An antibody that approaches this site on the conjugative transfer protein TraI, a relaxase from Gammaproteobacteria, faces a mixed chemical problem. Hydrophobic side chains lie on a helical surface among acidic and basic ones, with a loop nearby. Covering the hydrophobic groups releases water, but any charge covered with them needs a new polar partner. All the structures here, and every gain, loss or unchanged result, were computed rather than measured.

The target, possibly a single domain of the protein: MQRQQMVNFVKDLPILLTDGDYPDVDHSADGIRVTIQTLRQVANAHGIPAGQLLRGISASDECQFDEGETVLFTAHAKR

The starting antibody Fv: VH: EVQLVQSGRGLVRPGGSLRLSCAASGFTFSSNPMSWVRQGPGMGLEWVSTIFLSPSLTYYVDSVKGRFTISRDNSKDTLFLHMTSLRAEDTAVYYCAKNGVSLGLLLGFDSWGQGTLVTVSS VL: DIVMTQSPSTLSASVGDRVTITCRASQSIGNYLAWYQQKPGKAPKLLMYKADTLQTGVPSRFSGSGSGTEFTLTISSLQTDDFATYYCQKHRYLPFTFGPGTKVEIK

A model of the two together, with the target as the first chain:
């Protein structure tokens, strides 16, 4: 997957995770928190190597890895 | 101010093709999912298609799958609907619409274009 | 797919009346329901989302309620500007299906 395609896909993840029925997606005032396990499932469903997706997430200013093997997606456009 | 300005009306024979456009302004186009909604004469609203931020993430109502293609050009803030194999039942006003988004949640269509009448007739 | 229905299909009312419109989903959609108003020859206008959250600029006489499978839109005191067709819509869980509409007419 090209770099720009990965950037766009990572920006879609909050919407995809929210529109799906994933039990471990947590919505709060801080944004959306999800497990790495669920992100691996999403990557697989879209034919994306999970390592590639996780690298894309780690490169994003709108995401951060949290304790407990979760990722926080900030709903706000900027940090 | 959010504005969605659509292409003018189209008249097409059955089996024909047409491309609709929708020019956006007043918001960050590339950060919003975009949709098409149609309304047949005297009929209710029907969701037709949605495109996410990723141009390859596209979704369609069953009746148009394989015939319609939604696309976006983020460099020109423009949404498109390419329609092929048109049928009489595709006759409708086609609206482009912007999804609101907050905390990853789609909030319905908070802005609408003026509509484009498409008539499919012999 | 989740089917959206509305009742009544047509409602006759007078200025000042309290009007209630019902929307029903075939399966639970949580609170992810939007309401739209449409006048003849015009694009729809979003009134509210998440069942009861008013869109900016919508008069406070409009209110919404419900969750799960049954939702209502209430106009507390009908005004002349409110004669229109009202649509509900599931705004989560693709496809984003509309209800068939409720036309509010002058009695």
């Amino acid at each position: 997957m090209q770099r720009q395609q990965m950037v766009n896909f990572v920006k879609d993840l909050p919407i995809l995770l929210t529109d799906g029925d994933y039990p471990d997606v947590d919505h709060s005032a801080d944004g959306i928190r999800v497990t790495i396990q669920t992100l691996r499932q999403v990557a697989n469903a879209h034919g994306i190597p999970a390592g590639q997706l996780l690298r894309g997430i780690s490169a994003s200013d709108e995401c951060q890895f949290d304790e407990g093997e979760t990722v926080l997606f900030t709903a706000h456009a900027k940090r | 101010e959010v504005q969605l300005v659509q292409s003018g009306r189209g008249l097409v024979r059955p089996g024909g093709s047409l491309r609709l456009s929708c020019a956006a302004s007043g918001f960050t186009f590339s950060s919003n999912p975009m949709s098409w909604v149609r309304q047949g004469p005297g009929m209710g609203l029907e969701w037709v298609s949605t495109i996410f931020l990723s141009p390859s993430l596209t979704y369609y109502v069953d009746s148009v799958k394989g015939r319609f293609t939604i696309s976006r050009d983020n460099s020109k803030d423009t949404l498109f609907l390419h329609m092929t194999s048109l049928r009489a039942e595709d006759t409708a006003v086609y609206y482009c619409a912007k999804n609101g988004v907050s905390l990853g949640l789609l909030l319905g269509f908070d802005s609408w274009g003026q509509g484009t009448l498409v008539t499919v007739s012999s | 797919d989740i089917v959206m229905t509305q009742s009544p299909s047509t409602l006759s009312a007078s200025v000042g009346d309290r009007v209630t419109i019902t929307c029903r989903a075939s399966q639970s959609i949580g609170n992810y329901l939007a309401w739209y108003q449409q006048k003849p020859g015009k694009a729809p206008k979003l009134l509210m989302y998440k069942a009861d959250t008013l869109q900016t600029g919508v008069p406070s006489r409009f209110s919404g309620s419900g969750s799960g499978t049954e939702f209502t839109l209430t106009i507390s005191s009908l005004q002349t500007d409110d004669f229109a067709t009202y649509y509900c819509q599931k705004h989560r869980y693709l496809p984003f299906t509309f209800g068939p509409g409720t036309k509010v007419e002058i009695k």

Numbering is sequential along each chain. Antibody residues are labelled heavy or light, and unlabelled residues belong to the target.

## Mutant 1: heavy 53

Heavy Leu53Val, in CDR-H2, was expected to enhance affinity. Leucine had rested against the target's Lys11 and made a backbone hydrogen bond to Asp12. Valine kept both and also packed against Asn8 and Asp12, while heavy Ser31 gained a hydrogen bond to Lys11. The shorter side chain probably sat more snugly on the helix. The swap was kept.

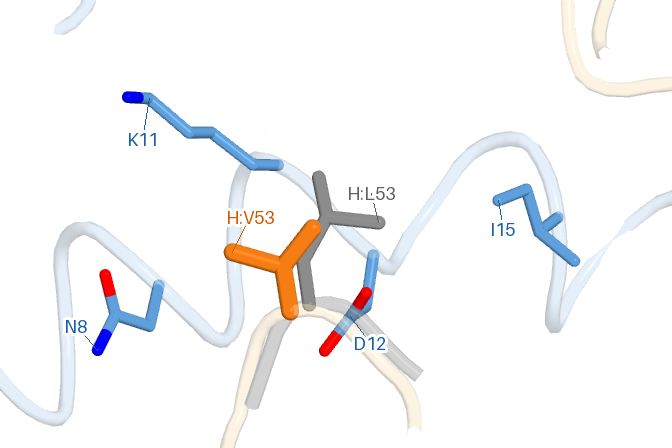
Heavy Leu53Val near Asn8, Lys11 and Asp12, with the old side chain gray, the new one orange and target residues blue. Throughout, dashed lines are the polar contacts of just the one model drawn; some don't hold up in repeat predictions, and the text doesn't count them.

## Mutant 2: heavy 54 and 103

The pair heavy Ser54His/Leu103Met was expected to reduce affinity. Serine had hydrogen-bonded to Asp12 and the backbone of Asn8 and Phe9. Histidine lay against Gln5, Asn8 and Phe9, retaining only its backbone bond to Asp12. Methionine added Gly31 to leucine's Ala75 contact, and heavy Gly104 lost its bond to Thr18. Losing the hydroxyl plausibly hurt, although neither swap was isolated. Both were dropped.

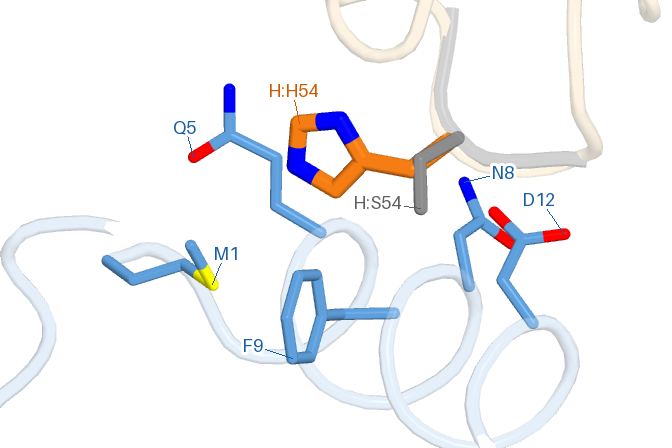
Heavy Ser54His near Gln5, Asn8, Phe9 and Asp12.

## Mutant 3: heavy 33

With heavy Pro33Tyr, in CDR-H1, affinity was expected to rise. Proline had touched only Ile15. Tyrosine covered Ile15 and Asp12 and hydrogen-bonded to the latter, so one residue served both hydrophobic and acidic neighbours. This apparently outweighed the Lys11 contacts lost by heavy Ser31 and Val53. The mutant became the best design so far.

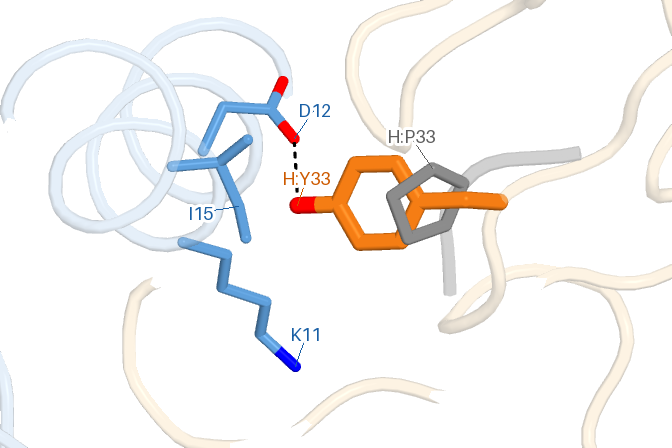
Heavy Pro33Tyr beside Lys11, Asp12 and Ile15.

## Mutant 4: heavy 104 and light 92

A large drop in affinity was predicted for heavy Gly104Leu/light Arg92Ser. Glycine, in CDR-H3, and arginine, in CDR-L3, had each hydrogen-bonded to Thr18. Leucine instead contacted a patch including Pro14, Ile32 and Phe73, while serine only grazed Thr18 and Asp19. The new packing seemingly could not replace the lost bonds, and the pair was discarded.

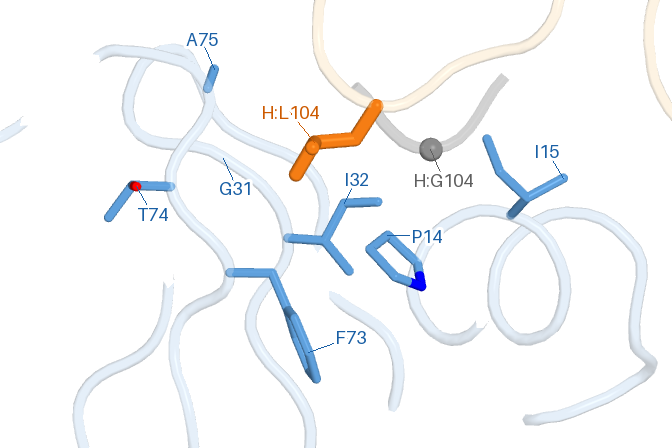
Heavy Gly104Leu with Pro14, Ile32, Phe73 and Ala75.

## Mutant 5: heavy 33

Heavy Tyr33Glu was expected to reduce affinity sharply. Glutamate formed a salt bridge with Arg79, but gave up tyrosine's hydrogen bond and packing and placed a negative charge close to Asp12. Repulsion and the lost cover over Ile15 probably outweighed the bridge. Tyrosine stayed.

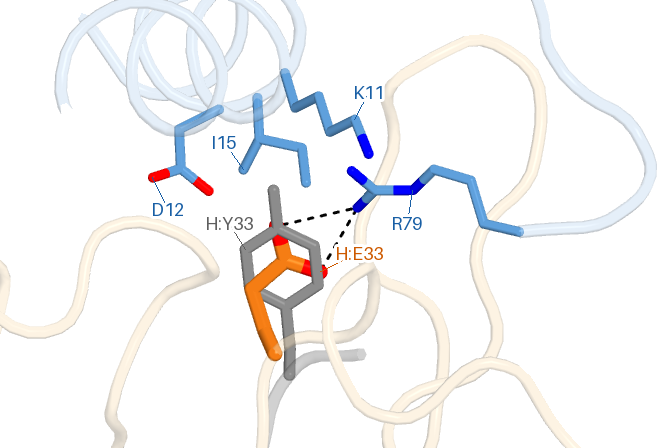
Heavy Tyr33Glu among Asp12, Ile15 and Arg79.

## Mutant 6: heavy 54 and 105

Predicted affinity hardly moved with heavy Ser54Thr/Leu105Tyr. Threonine reproduced serine's hydrogen bonds, as a second small hydroxyl residue might. Tyrosine reached Thr18 and His27, where leucine had only brushed Ile15. Light Arg92 gained a salt bridge to Asp19, but light Tyr93 and Leu94 lost their backbone bonds to it. Gains and losses may have cancelled, and neither swap was kept.

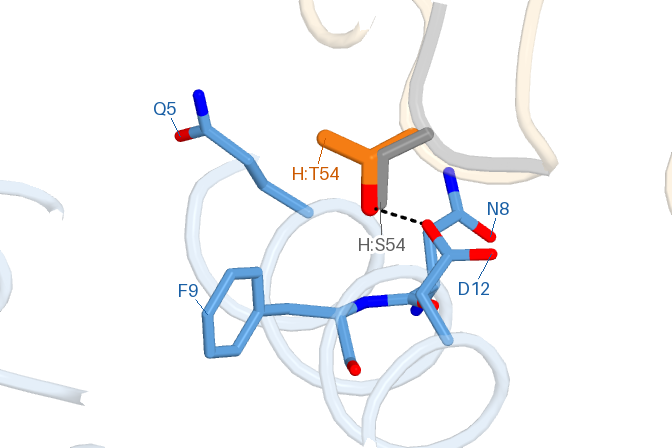
Heavy Ser54Thr near Asn8, Phe9 and Asp12.

## Mutant 7: heavy 33 and light 94

Heavy Tyr33Phe/light Leu94Arg was expected to leave affinity about the same. Phenylalanine held on to Ile15 but lost the Asp12 contacts. Arginine still packed against Asp19, exchanging leucine's backbone hydrogen bond for a salt bridge. Either the ring did most of tyrosine's work or the new bridge offset the missing hydroxyl. The pair was set aside.

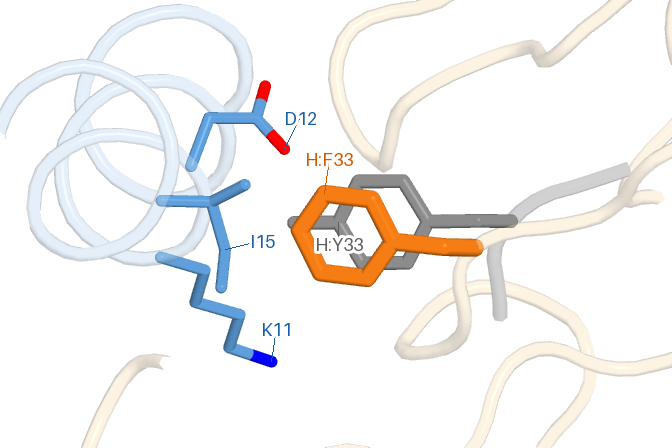
Heavy Tyr33Phe beside Asp12 and Ile15.

## Mutant 8: heavy 52

For heavy Phe52Leu, in CDR-H2, the prediction was a steep loss of affinity. The ring had spanned Asp12, Ile15 and Leu16, whereas leucine missed Leu16. Heavy Gly104 and light Arg92 also lost their hydrogen bonds to Thr18, suggesting that the ring helped seat the other loops. Phenylalanine was retained.

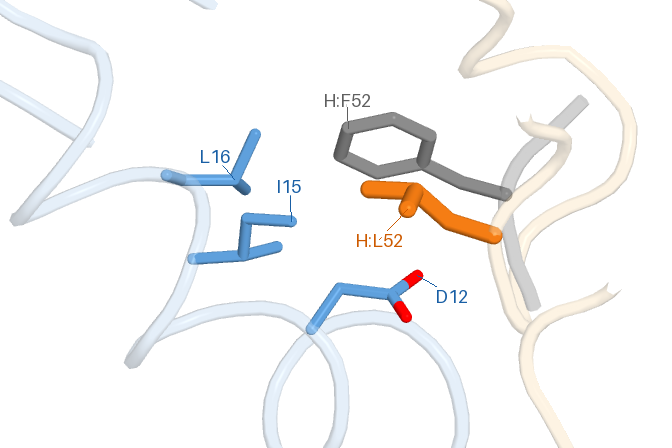
Heavy Phe52Leu against Asp12, Ile15 and Leu16.

## Mutant 9: heavy 31 and 57

Together, heavy Ser31Asp/Leu57Ile were expected to enhance affinity. Serine had no stable contact in the best design so far, whereas aspartate formed a salt bridge with Lys11. Isoleucine kept leucine's packing on Phe9, Asp12 and Leu16 and added His46. Charge pairing and a closer fit could each have helped, and both swaps were carried forward.

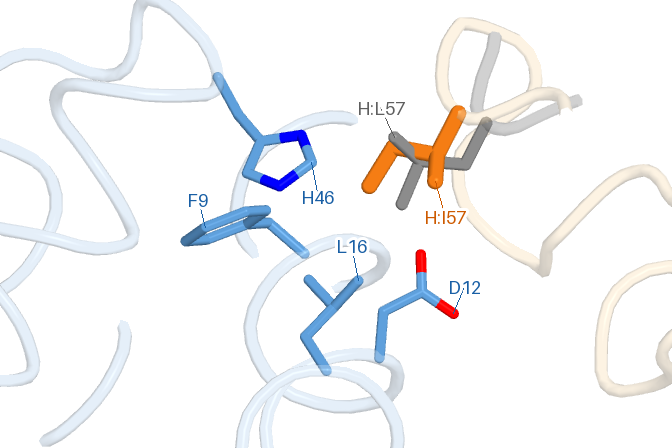
Heavy Leu57Ile near Phe9, Asp12, Leu16 and His46.

## Mutant 10: heavy 104

On its own, heavy Gly104Leu was expected to reduce affinity. Leucine again traded the backbone bond to Thr18 for packing around Pro14, Ile32 and Phe73, and heavy Leu103 lost contact with Gly31 and Ile32. The two leucines may have competed for one patch, or the loop may have needed glycine's flexibility. Glycine remained.

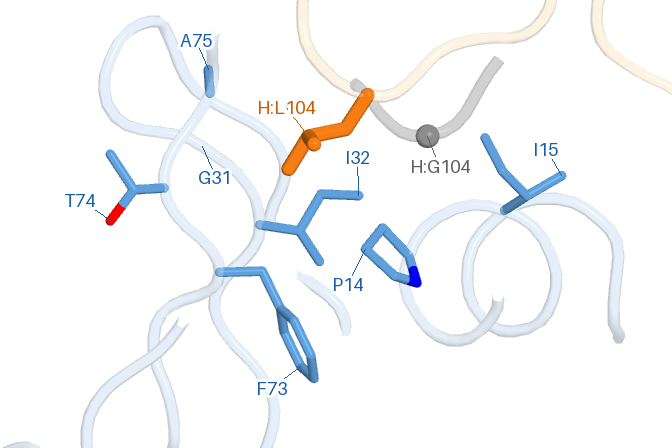
Heavy Gly104Leu with Pro14, Gly31, Ile32 and Phe73.

## Mutant 11: light 92

Light Arg92Thr made little difference to predicted affinity. Arginine's packing and hydrogen bond at Thr18 dwindled to a faint contact, while light Tyr93 moved against Thr18. The arginine therefore seemed dispensable, which hinted that the glycine swap had driven much of the loss in mutant 4. Threonine was not adopted.

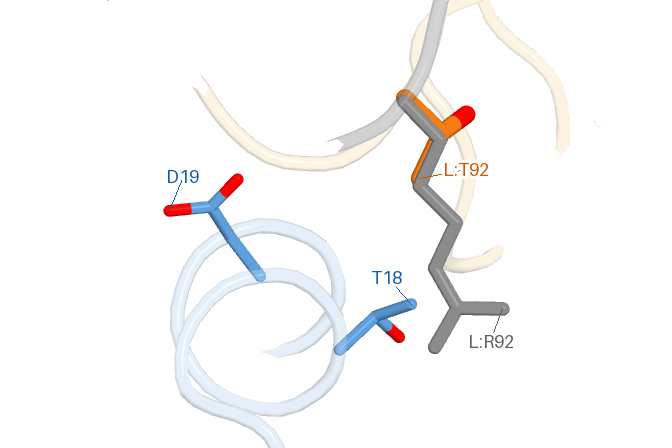
Light Arg92Thr beside Thr18 and Asp19.

## Mutant 12: light 93

Affinity was expected to hold roughly steady with light Tyr93Gln. Glutamine lay against Asp19 in place of tyrosine's backbone hydrogen bond, and light Leu94 lost its own bond to that residue. This part of CDR-L3 appeared to accept different arrangements. Tyrosine was left in place.

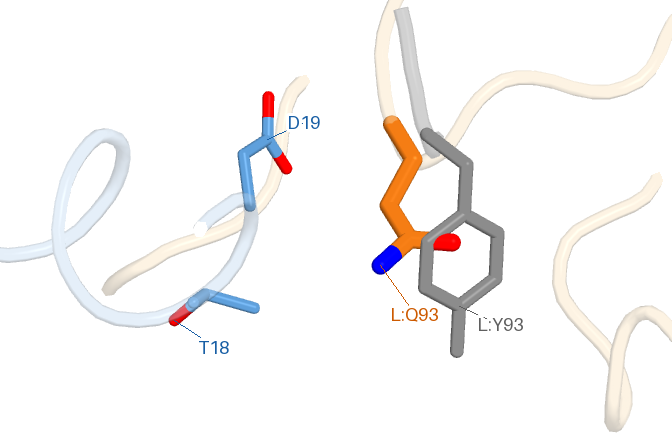
Light Tyr93Gln beside Thr18 and Asp19.

## Mutant 13: heavy 103

The CDR-H3 swap heavy Leu103Asn was expected to enhance affinity. Leucine had packed broadly, from Pro14 and Ile32 to Phe73 and Ala75. Asparagine kept only Ala75 but hydrogen-bonded to the backbone of His76. Heavy Val101 gained packing and a backbone-to-backbone bond with Arg79, and heavy Ser102 met Lys78. The small amide probably let CDR-H3 align with this target loop. It joined the best design so far.

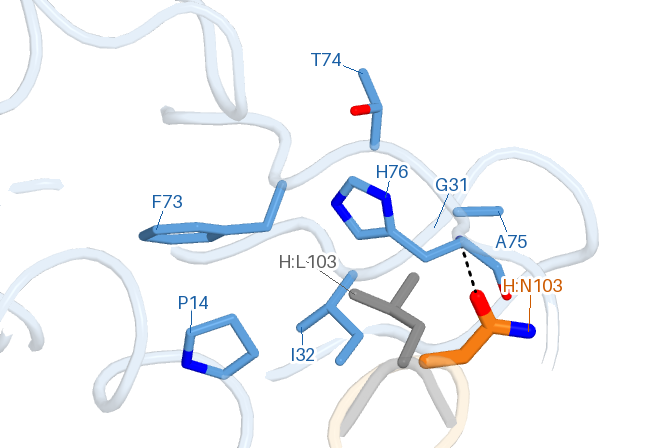
Heavy Leu103Asn near Ile32, Phe73, Ala75 and His76.

## Mutant 14: heavy 99

No appreciable change in affinity was predicted for heavy Asn99Ser. Asparagine had only skimmed Arg79 and serine made no lasting contact, so there was apparently little to lose. The swap was not kept.

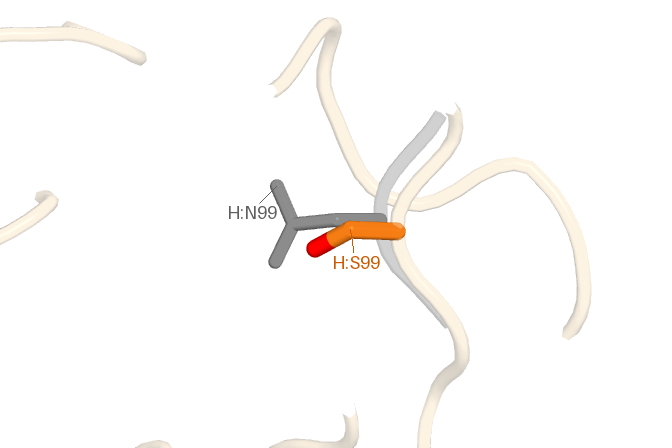
Heavy Asn99Ser, with no target residue close enough to be drawn.

## Mutant 15: heavy 52

Heavy Phe52Val was expected to reduce affinity greatly. The complex could not be modelled reliably, so valine's contacts were unknown. As with leucine, a smaller aliphatic group presumably failed to replace the ring across Asp12, Ile15 and Leu16. The swap was rejected.

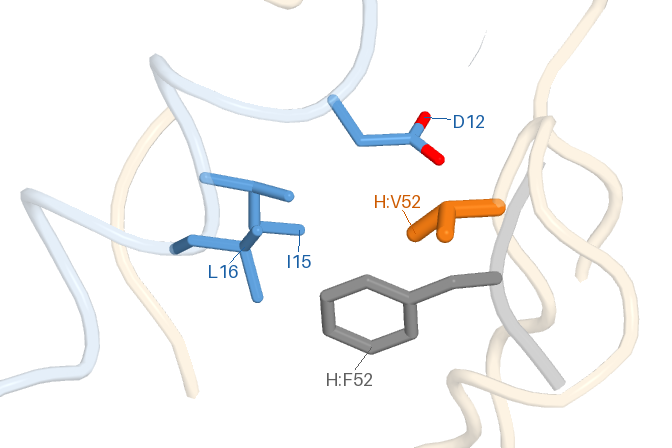
Heavy Phe52Val with Asp12, Ile15 and Leu16.

## Mutant 16: heavy 107

Predicted affinity fell heavily with heavy Leu107Lys. Leucine had packed against Lys78, whereas lysine found no stable partner, and heavy Val101 lost its backbone bond to Arg79 as heavy Ser102 left Lys78. A positive charge near these basic residues probably unsettled the loop pairing. Leucine stayed.

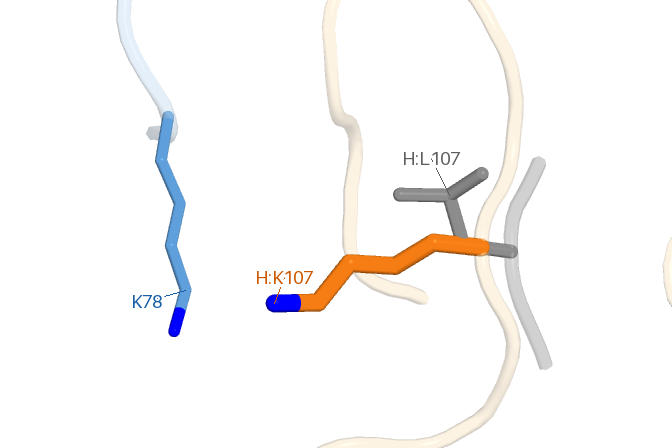
Heavy Leu107Lys near Lys78.

## Mutant 17: light 96

Light Phe96Arg, in CDR-L3, was expected to reduce affinity. Arginine made a salt bridge with Asp19, which phenylalanine had scarcely reached, but light Leu94 lost its packing and backbone bond there. The bridge may not have repaid those losses and the cost of desolvating a charge. The swap was discarded.

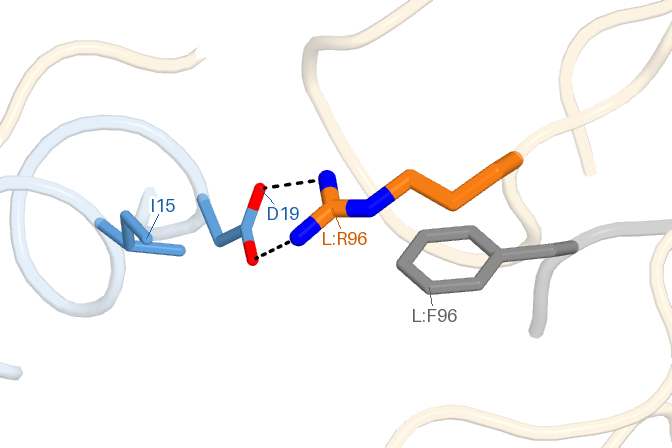
Light Phe96Arg near Ile15 and Asp19.

## The resulting design

The best design overall was mutant 13, carrying heavy Ser31Asp/Pro33Tyr/Leu53Val/Leu57Ile/Leu103Asn with an unchanged light chain. Its interface was modelled with confidence, and its predicted affinity was far above that of the starting antibody.

Its sequence: VH: EVQLVQSGRGLVRPGGSLRLSCAASGFTFSDNYMSWVRQGPGMGLEWVSTIFVSPSITYYVDSVKGRFTISRDNSKDTLFLHMTSLRAEDTAVYYCAKNGVSNGLLLGFDSWGQGTLVTVSS VL: DIVMTQSPSTLSASVGDRVTITCRASQSIGNYLAWYQQKPGKAPKLLMYKADTLQTGVPSRFSGSGSGTEFTLTISSLQTDDFATYYCQKHRYLPFTFGPGTKVEIK

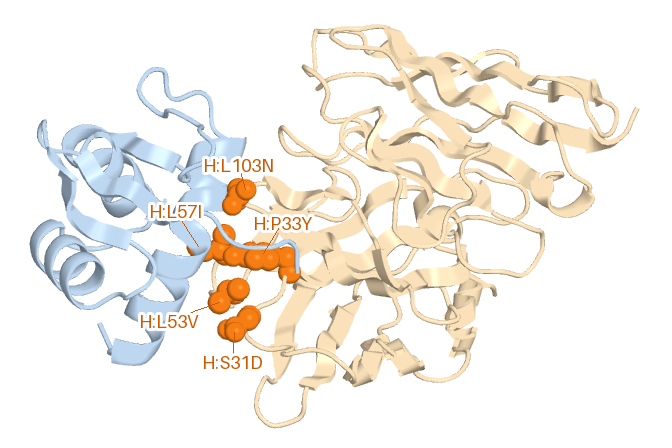
The whole final complex, with the target pale blue, the antibody pale orange and side chains that differ from the start as orange spheres.

## What the target wants

On the helix bearing Asp12, Ile15 and Leu16, the predictions favored aromatic rings at heavy 33 and 52, valine at heavy 53 and a small hydroxyl residue at heavy 54. Aspartate at heavy 31, facing Lys11, and isoleucine at heavy 57, reaching Phe9 and His46, were favored as a pair.

In CDR-H3, they favored asparagine at heavy 103 for the His76 backbone, glycine at heavy 104 beside Thr18, and leucine at heavy 107 against Lys78. Light 92 and 93 were more forgiving.

The predictions argued against shrinking heavy 52, adding bulk at heavy 104, placing an acid beside Asp12 or a base beside Lys78, and putting arginine at light 96. They favored a new salt bridge or hydrophobic contact mainly when the surrounding fit survived.